Side-chain changes in a minibinder against a bacterial DUF4440 domain-containing protein

Target sequence: MRRNGCGRVEQYCTAVIMTLLASISLGAFDDSKDAIVKLEHAQAEAIVALDFETLSRLYADDFRFTHGTGVVHGKTDWLESLRTGESIYVSREHKALEVEMHGDLAVSYGQLHIHSYFQGEERWFMARYVRVYVRRDENWQLVSHRTVEQRDLR

Starting binder, 71 residues: MSERKERIIRAIIRIITILIIVVDKIFSVIREIIESDSEDEEEKREELREHFVAFIHLMRRLIALLEELSQ

The predicted pose of the binder on its target:
Amino acid sequence: MRRNGCGRVEQYCTAVIMTLLASISLGAFDDSKDAIVKLEHAQAEAIVALDFETLSRLYADDFRFTHGTGVVHGKTDWLESLRTGESIYVSREHKALEVEMHGDLAVSYGQLHIHSYFQGEERWFMARYVRVYVRRDENWQLVSHRTVEQRDLR
Amino acid sequence: MSERKERIIRAIIRIITILIIVVDKIFSVIREIIESDSEDEEEKREELREHFVAFIHLMRRLIALLEELSQ
């Protein structure tokens, strides 16, 4: 049987190897502003394309969309509105986007120009919003969207 | 008919209803271009272009819904 010192060296080597393998396997978590900017553009594209896989991964299970009227919709109701065609987005273009990083929390301040149909009615509008992302399970998830100003463009 | 298929059919009907409206808008803008002088023709051409973008987007969505229904 090996001495206690030899067994401890094997434990450290094993721990280091397992830590390195875990790091390689999981990839690096991106906590930069650029990660949030990419998610902002990914959401806009996914809403237009009806990429529900991307949207479901982005939205936290407790996601809330607060409208300028104060009406609050959950993740399920929001995604269902896209699926049924109650809300149809033809284009969503960022005109401004600023990101604040606060450790495990990120805040975005954005402006979109949107071409859409809501219940069959065509809309061209600007929306200014605040979004809150939180880090959960090694990913950024969107937990809150609040439209703070909406103005018809046509 | 299954609940899934009923939801897809309702979505298809909604898309077709909007497509009819978009086609009507396209014809309306074309008529304005034909009947007007050229003072605002570029603005009307951009409007026409935008309606065609919407038309194509809605057609792609309709095709996707029809494909989903066939499964």

The binder met the target with two helices. On helix 1, A11 and R14 lay against target T84 and G85, I15 against target I88, and I18 against target Y117 and G120, while K25 paired with target E122. On helix 2, E50 paired with target R154, and A54, H57, L58 and R61 covered a largely nonpolar surface of target V48, L50, I88 and V90. All structures and effects on binding were computed, not measured. Each variant was compared with the current lead, initially the starting binder.

1. R61Q produced looser predicted binding. Binder R61 had rested on target L50 and I88 and hydrogen-bonded to the L82 backbone. The shorter glutamine kept target L50 but bonded to the V48 and Y89 backbones, while binder H57 switched its bond from target Y89 to V90. Binder R14 also lost its bond to target T84, and these losses may have outweighed the gains.

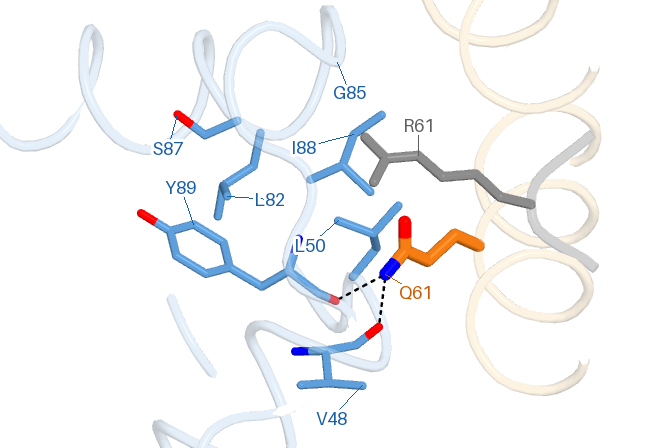
R61Q near target V48, L50, L82 and Y89, with the old side chain gray, the new one orange and target residues blue. Dashes in these pictures mark polar contacts in a single prediction; the text counts only contacts that most of the models share.

2. Together, I8T, R61Q and A64M brought a predicted loss in complex formation. Binder Q61 made the same backbone bonds, M64 reached target L50, and position 8 had no steady contact before or after. Binder H57 and R14 kept their bonds this time, so the contacts left the decline unexplained.

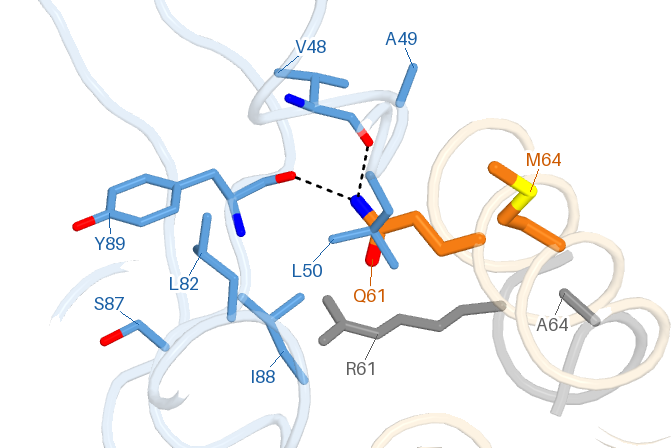
R61Q and A64M near target V48, L50 and Y89.

3. Combining V22R, A54G and R61K sharply lowered predicted affinity, and no reliable complex emerged. The original binder residues had grazed target Y117, covered V90 and bonded to L82, respectively. Glycine removes a packing methyl group and can weaken a helix, but no single change could be blamed.

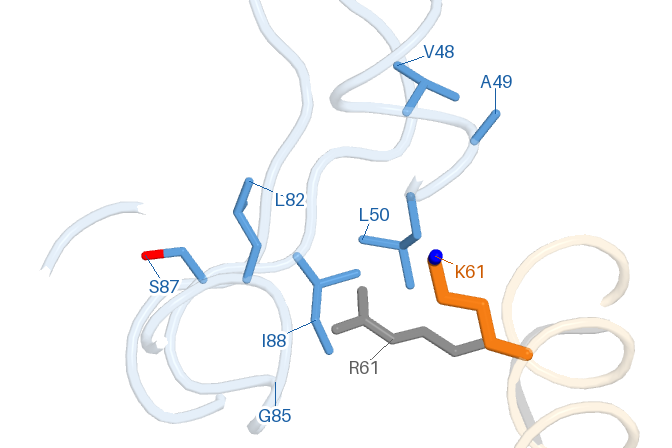
R61K, laid onto the earlier pose, near target L50, L82 and I88.

4. With I18L, predicted binding worsened. Both isomers lay against target Y117 and G120, so the contacts offered no explanation, although isoleucine's branching close to the backbone may have fitted better.

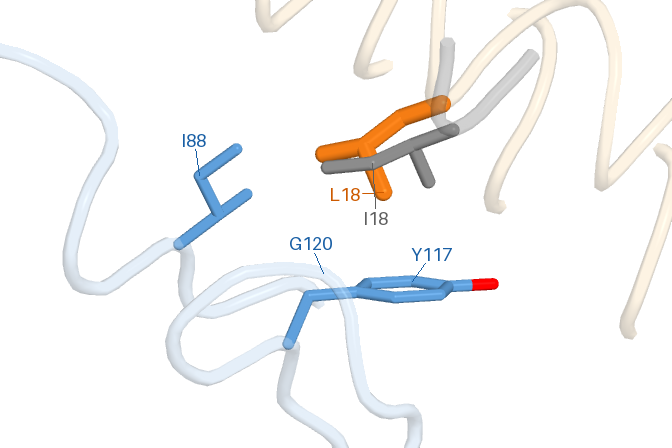
I18L beside target I88, Y117 and G120.

5. The E50L, A54I and L58M variant was predicted to associate far less readily than the current lead and could not be placed with confidence. Leucine could not retain binder E50's salt bridge to target R154. The other two changes reshaped side chains that had sat on target V90 and I88, possibly crowding them.

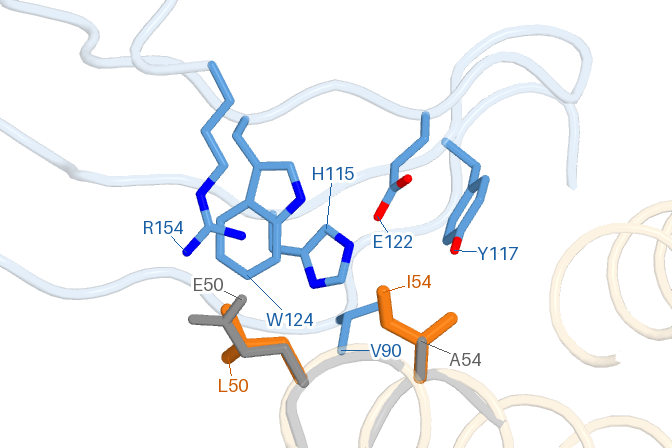
A54I and E50L, laid onto the earlier pose, near target V90, W124 and R154.

6. With A11S, A54L and H57F, predicted affinity fell steeply, leaving the binding position uncertain. Binder A11 had touched target T84, and A54 and H57 had shared target V90. Two bulkier residues may have overfilled that spot, although their effects were not separated.

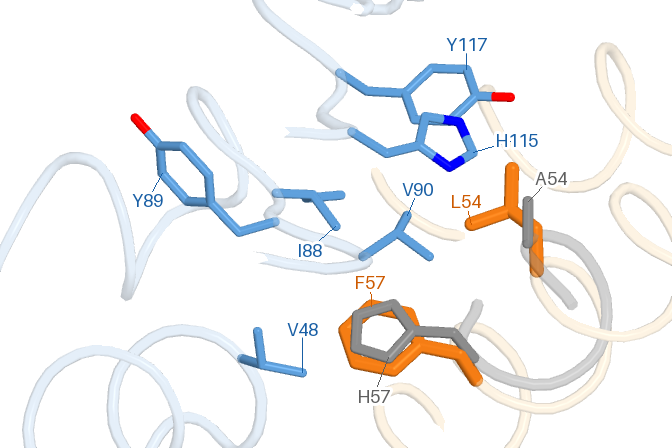
H57F and A54L near target V48, Y89 and V90.

7. L58F produced much looser predicted binding, with no dependable pose. Binder L58 had rested on target I88, and a rigid aromatic ring was probably harder to accommodate against that strand.

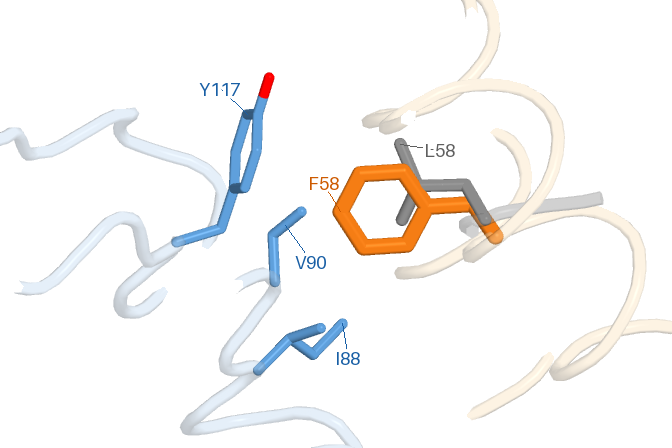
L58F near target I88, V90 and Y117.

8. I8T, H57V and R61Q gave a large predicted gain, and this variant became the current lead. Binder V57 kept only the contact with target V90, giving up histidine's contact with V48 and bond to Y89. Binder Q61 bonded to both of those backbones, as suits an amide that can donate and accept hydrogen bonds. Binder T8 made no steady contact, while R7 gained target E80 and T84. Comparison with variant 2 suggested that the compact valine let glutamine fit favorably, although H57V was never isolated.

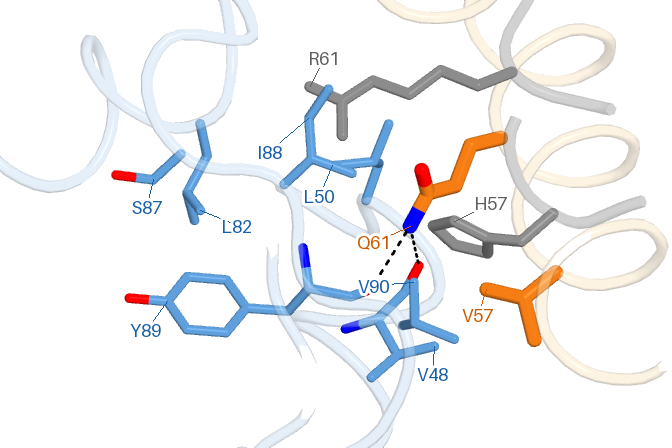
R61Q and H57V near target V48, L50, Y89 and V90.

9. In this background, I18L lowered predicted affinity. Either residue touched target Y117, so the contacts again showed no cause, but the repeated result suggested a preference for isoleucine's shape.

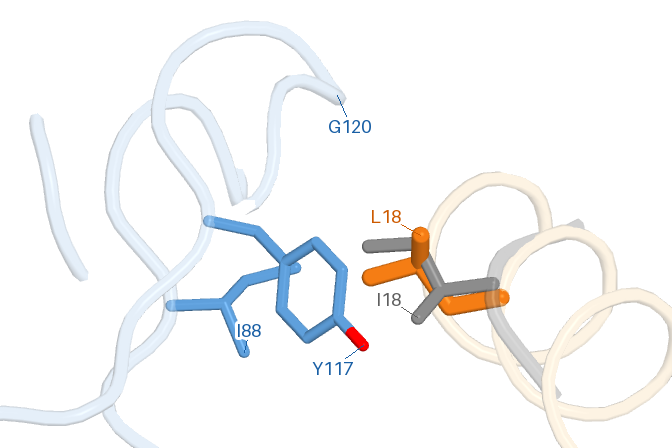
I18L near target I88, Y117 and G120.

10. With the reversion Q61R, predicted binding worsened greatly. Arginine regained target I88 and the L82 backbone but surrendered the bonds to V48 and Y89, and binder R7 left target E80 and T84. Glutamine was thus favored alongside binder T8 and V57, though not in the starting sequence, which implied that its value depended on the rest of the binder.

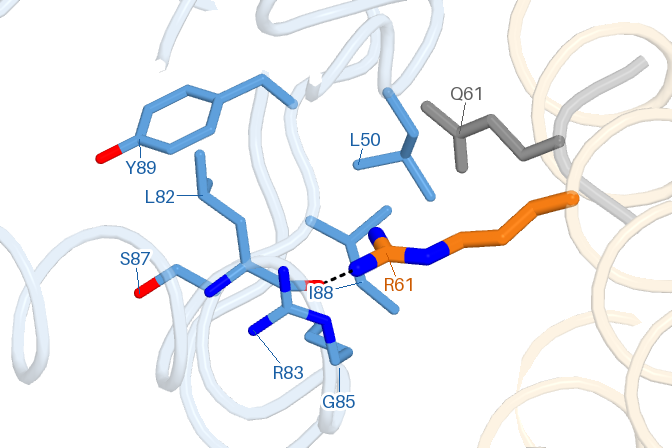
Q61R near target L50, L82, I88 and Y89.

11. The I16T, S28T and L58F variant was predicted to associate far less readily than the current lead. Binder positions 16 and 28 made no steady contact in either form. F58 spread across target I88, V90 and Y117, where leucine had only brushed I88, but binder R7 and A11 lost target T84. Given variant 7, the ring was the likeliest cause.

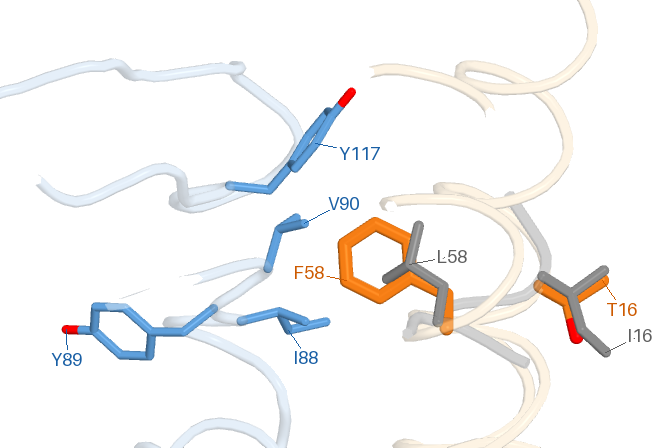
L58F and I16T, with target I88, V90 and Y117.

12. With I18Y, predicted affinity fell sharply. Isoleucine had touched only target Y117, whereas tyrosine added I88 and G120 and bonded to the G120 backbone. However, the binder shifted, R7 leaving target E80 and T84, and R14 leaving target Q119. The larger ring apparently gained its contacts at the expense of the overall fit.

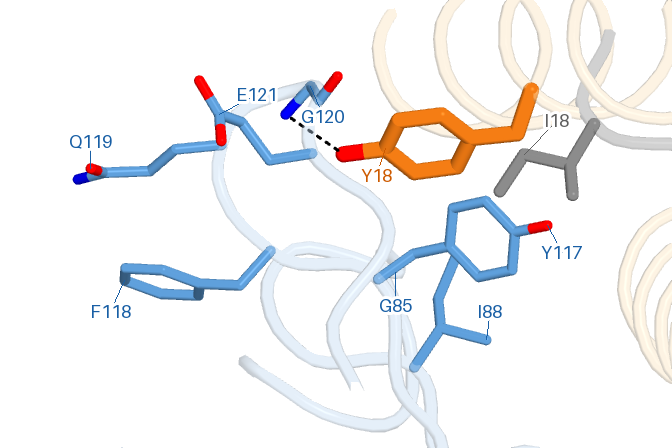
I18Y near target I88, Y117, Q119 and G120.

13. I15W, V57L and L65M together produced much looser predicted binding. Binder W15 covered target L50, G85 and I88, where isoleucine had scarcely met I88, and L57 added target V48 to V90. Binder M65 lost leucine's contact with target L50, and R7 again lost target E80 and T84. The added bulk may have disturbed the seating of the helices.

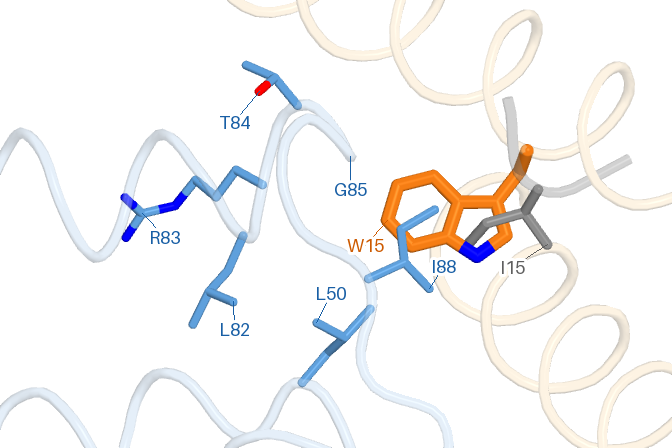
I15W near target L50, G85 and I88.

14. Q61P caused a large predicted loss, and no credible complex was obtained. Proline lacks the side-chain amide that had bonded to the target V48 and Y89 backbones, and it probably also distorted binder helix 2.

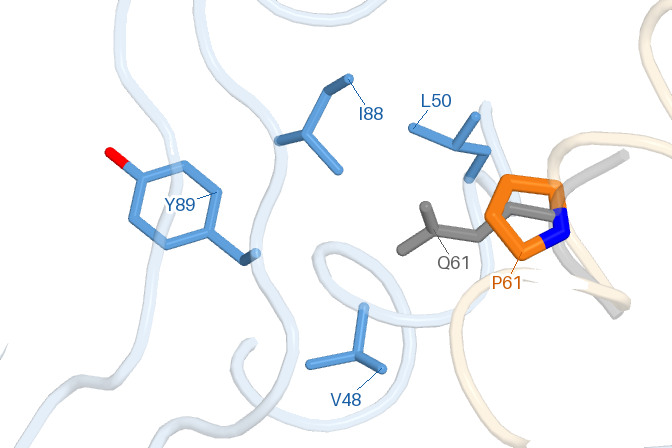
Q61P near target V48, L50 and Y89.

15. The combination of A11Q, V22Y and V57M greatly lowered predicted affinity. Binder Q11 traded alanine's contact with target T84 for I88 and bonds to the G85 and S87 backbones. Binder Y22 bonded to target Y117, which valine had only grazed, and M57 moved from target V90 to V48. Binder R7 lost target E80, and R14 lost target Q119. All three side chains had grown, which may have prevented a close approach.

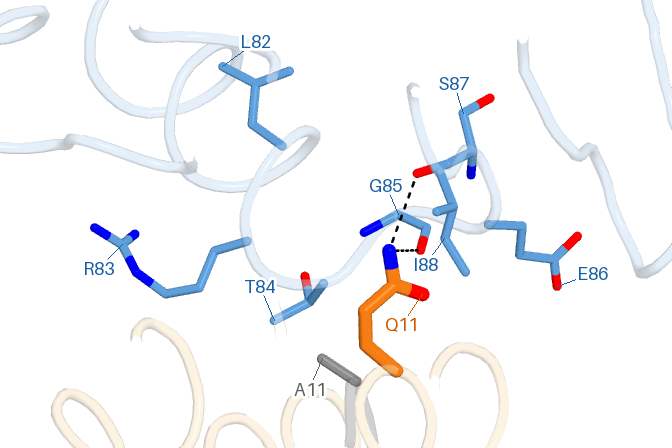
A11Q near target T84, G85, S87 and I88.

16. With A11G, predicted binding improved, and the change was kept. Alanine had pressed on target T84, whereas glycine only skimmed target R83, T84 and G85. Binder R4 gained a contact with target R83 despite their like charges. Removing the methyl group may have let helix 1 settle closer, consistent with the poorer variants carrying serine or glutamine here, although both had other changes.

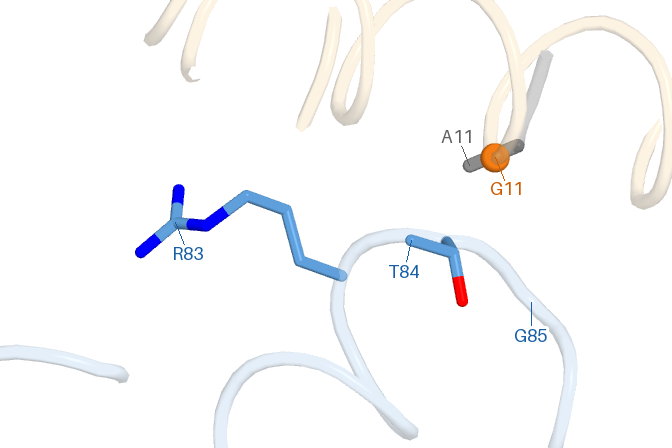
A11G beside target R83, T84 and G85.

Variant 16 was the best overall. It carried I8T, A11G, H57V and R61Q, had a confidently modelled interface, and was predicted to bind far better than the starting design.

Final binder: MSERKERTIRGIIRIITILIIVVDKIFSVIREIIESDSEDEEEKREELREHFVAFIVLMRQLIALLEELSQ

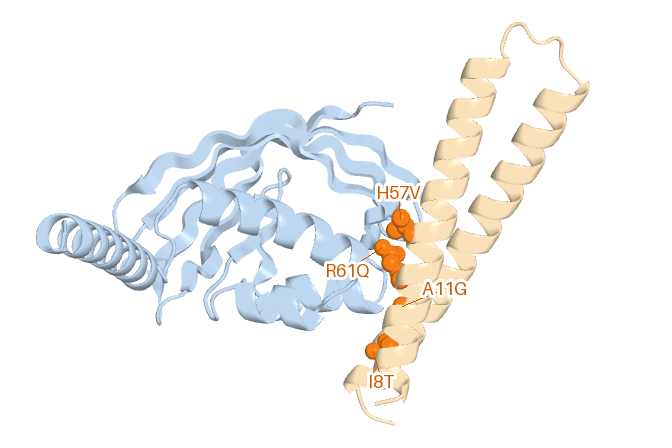
The whole final complex, with the target pale blue, the binder pale orange and side chains differing from the start shown as orange spheres.

The predictions favored compact side chains at the center of this site. On binder helix 2, A54 and V57 covered target V90, and L65 met target L50 and F52. Q61 bonded to the target V48 and Y89 backbones and outperformed arginine once T8 and V57 were present. On helix 1, the preferred residues were glycine at 11, opposite target T84, and isoleucine at 18, against target Y117.

Long, charged side chains lined the rim of the favored model. Binder R7, K25, E50 and E68 formed salt bridges with target E80, E122, R154 and R83, respectively, and binder R14 lay on target G85 and Q119, although none was tested alone.

The predictions disfavored leucine or tyrosine at binder position 18, phenylalanine at 58 and proline at 61. Combinations that enlarged binder positions 11, 15, 54 or 57 also fared poorly. Extra contacts from larger side chains repeatedly came with losses elsewhere, so the modelled target favored a close fit of both helices over added bulk.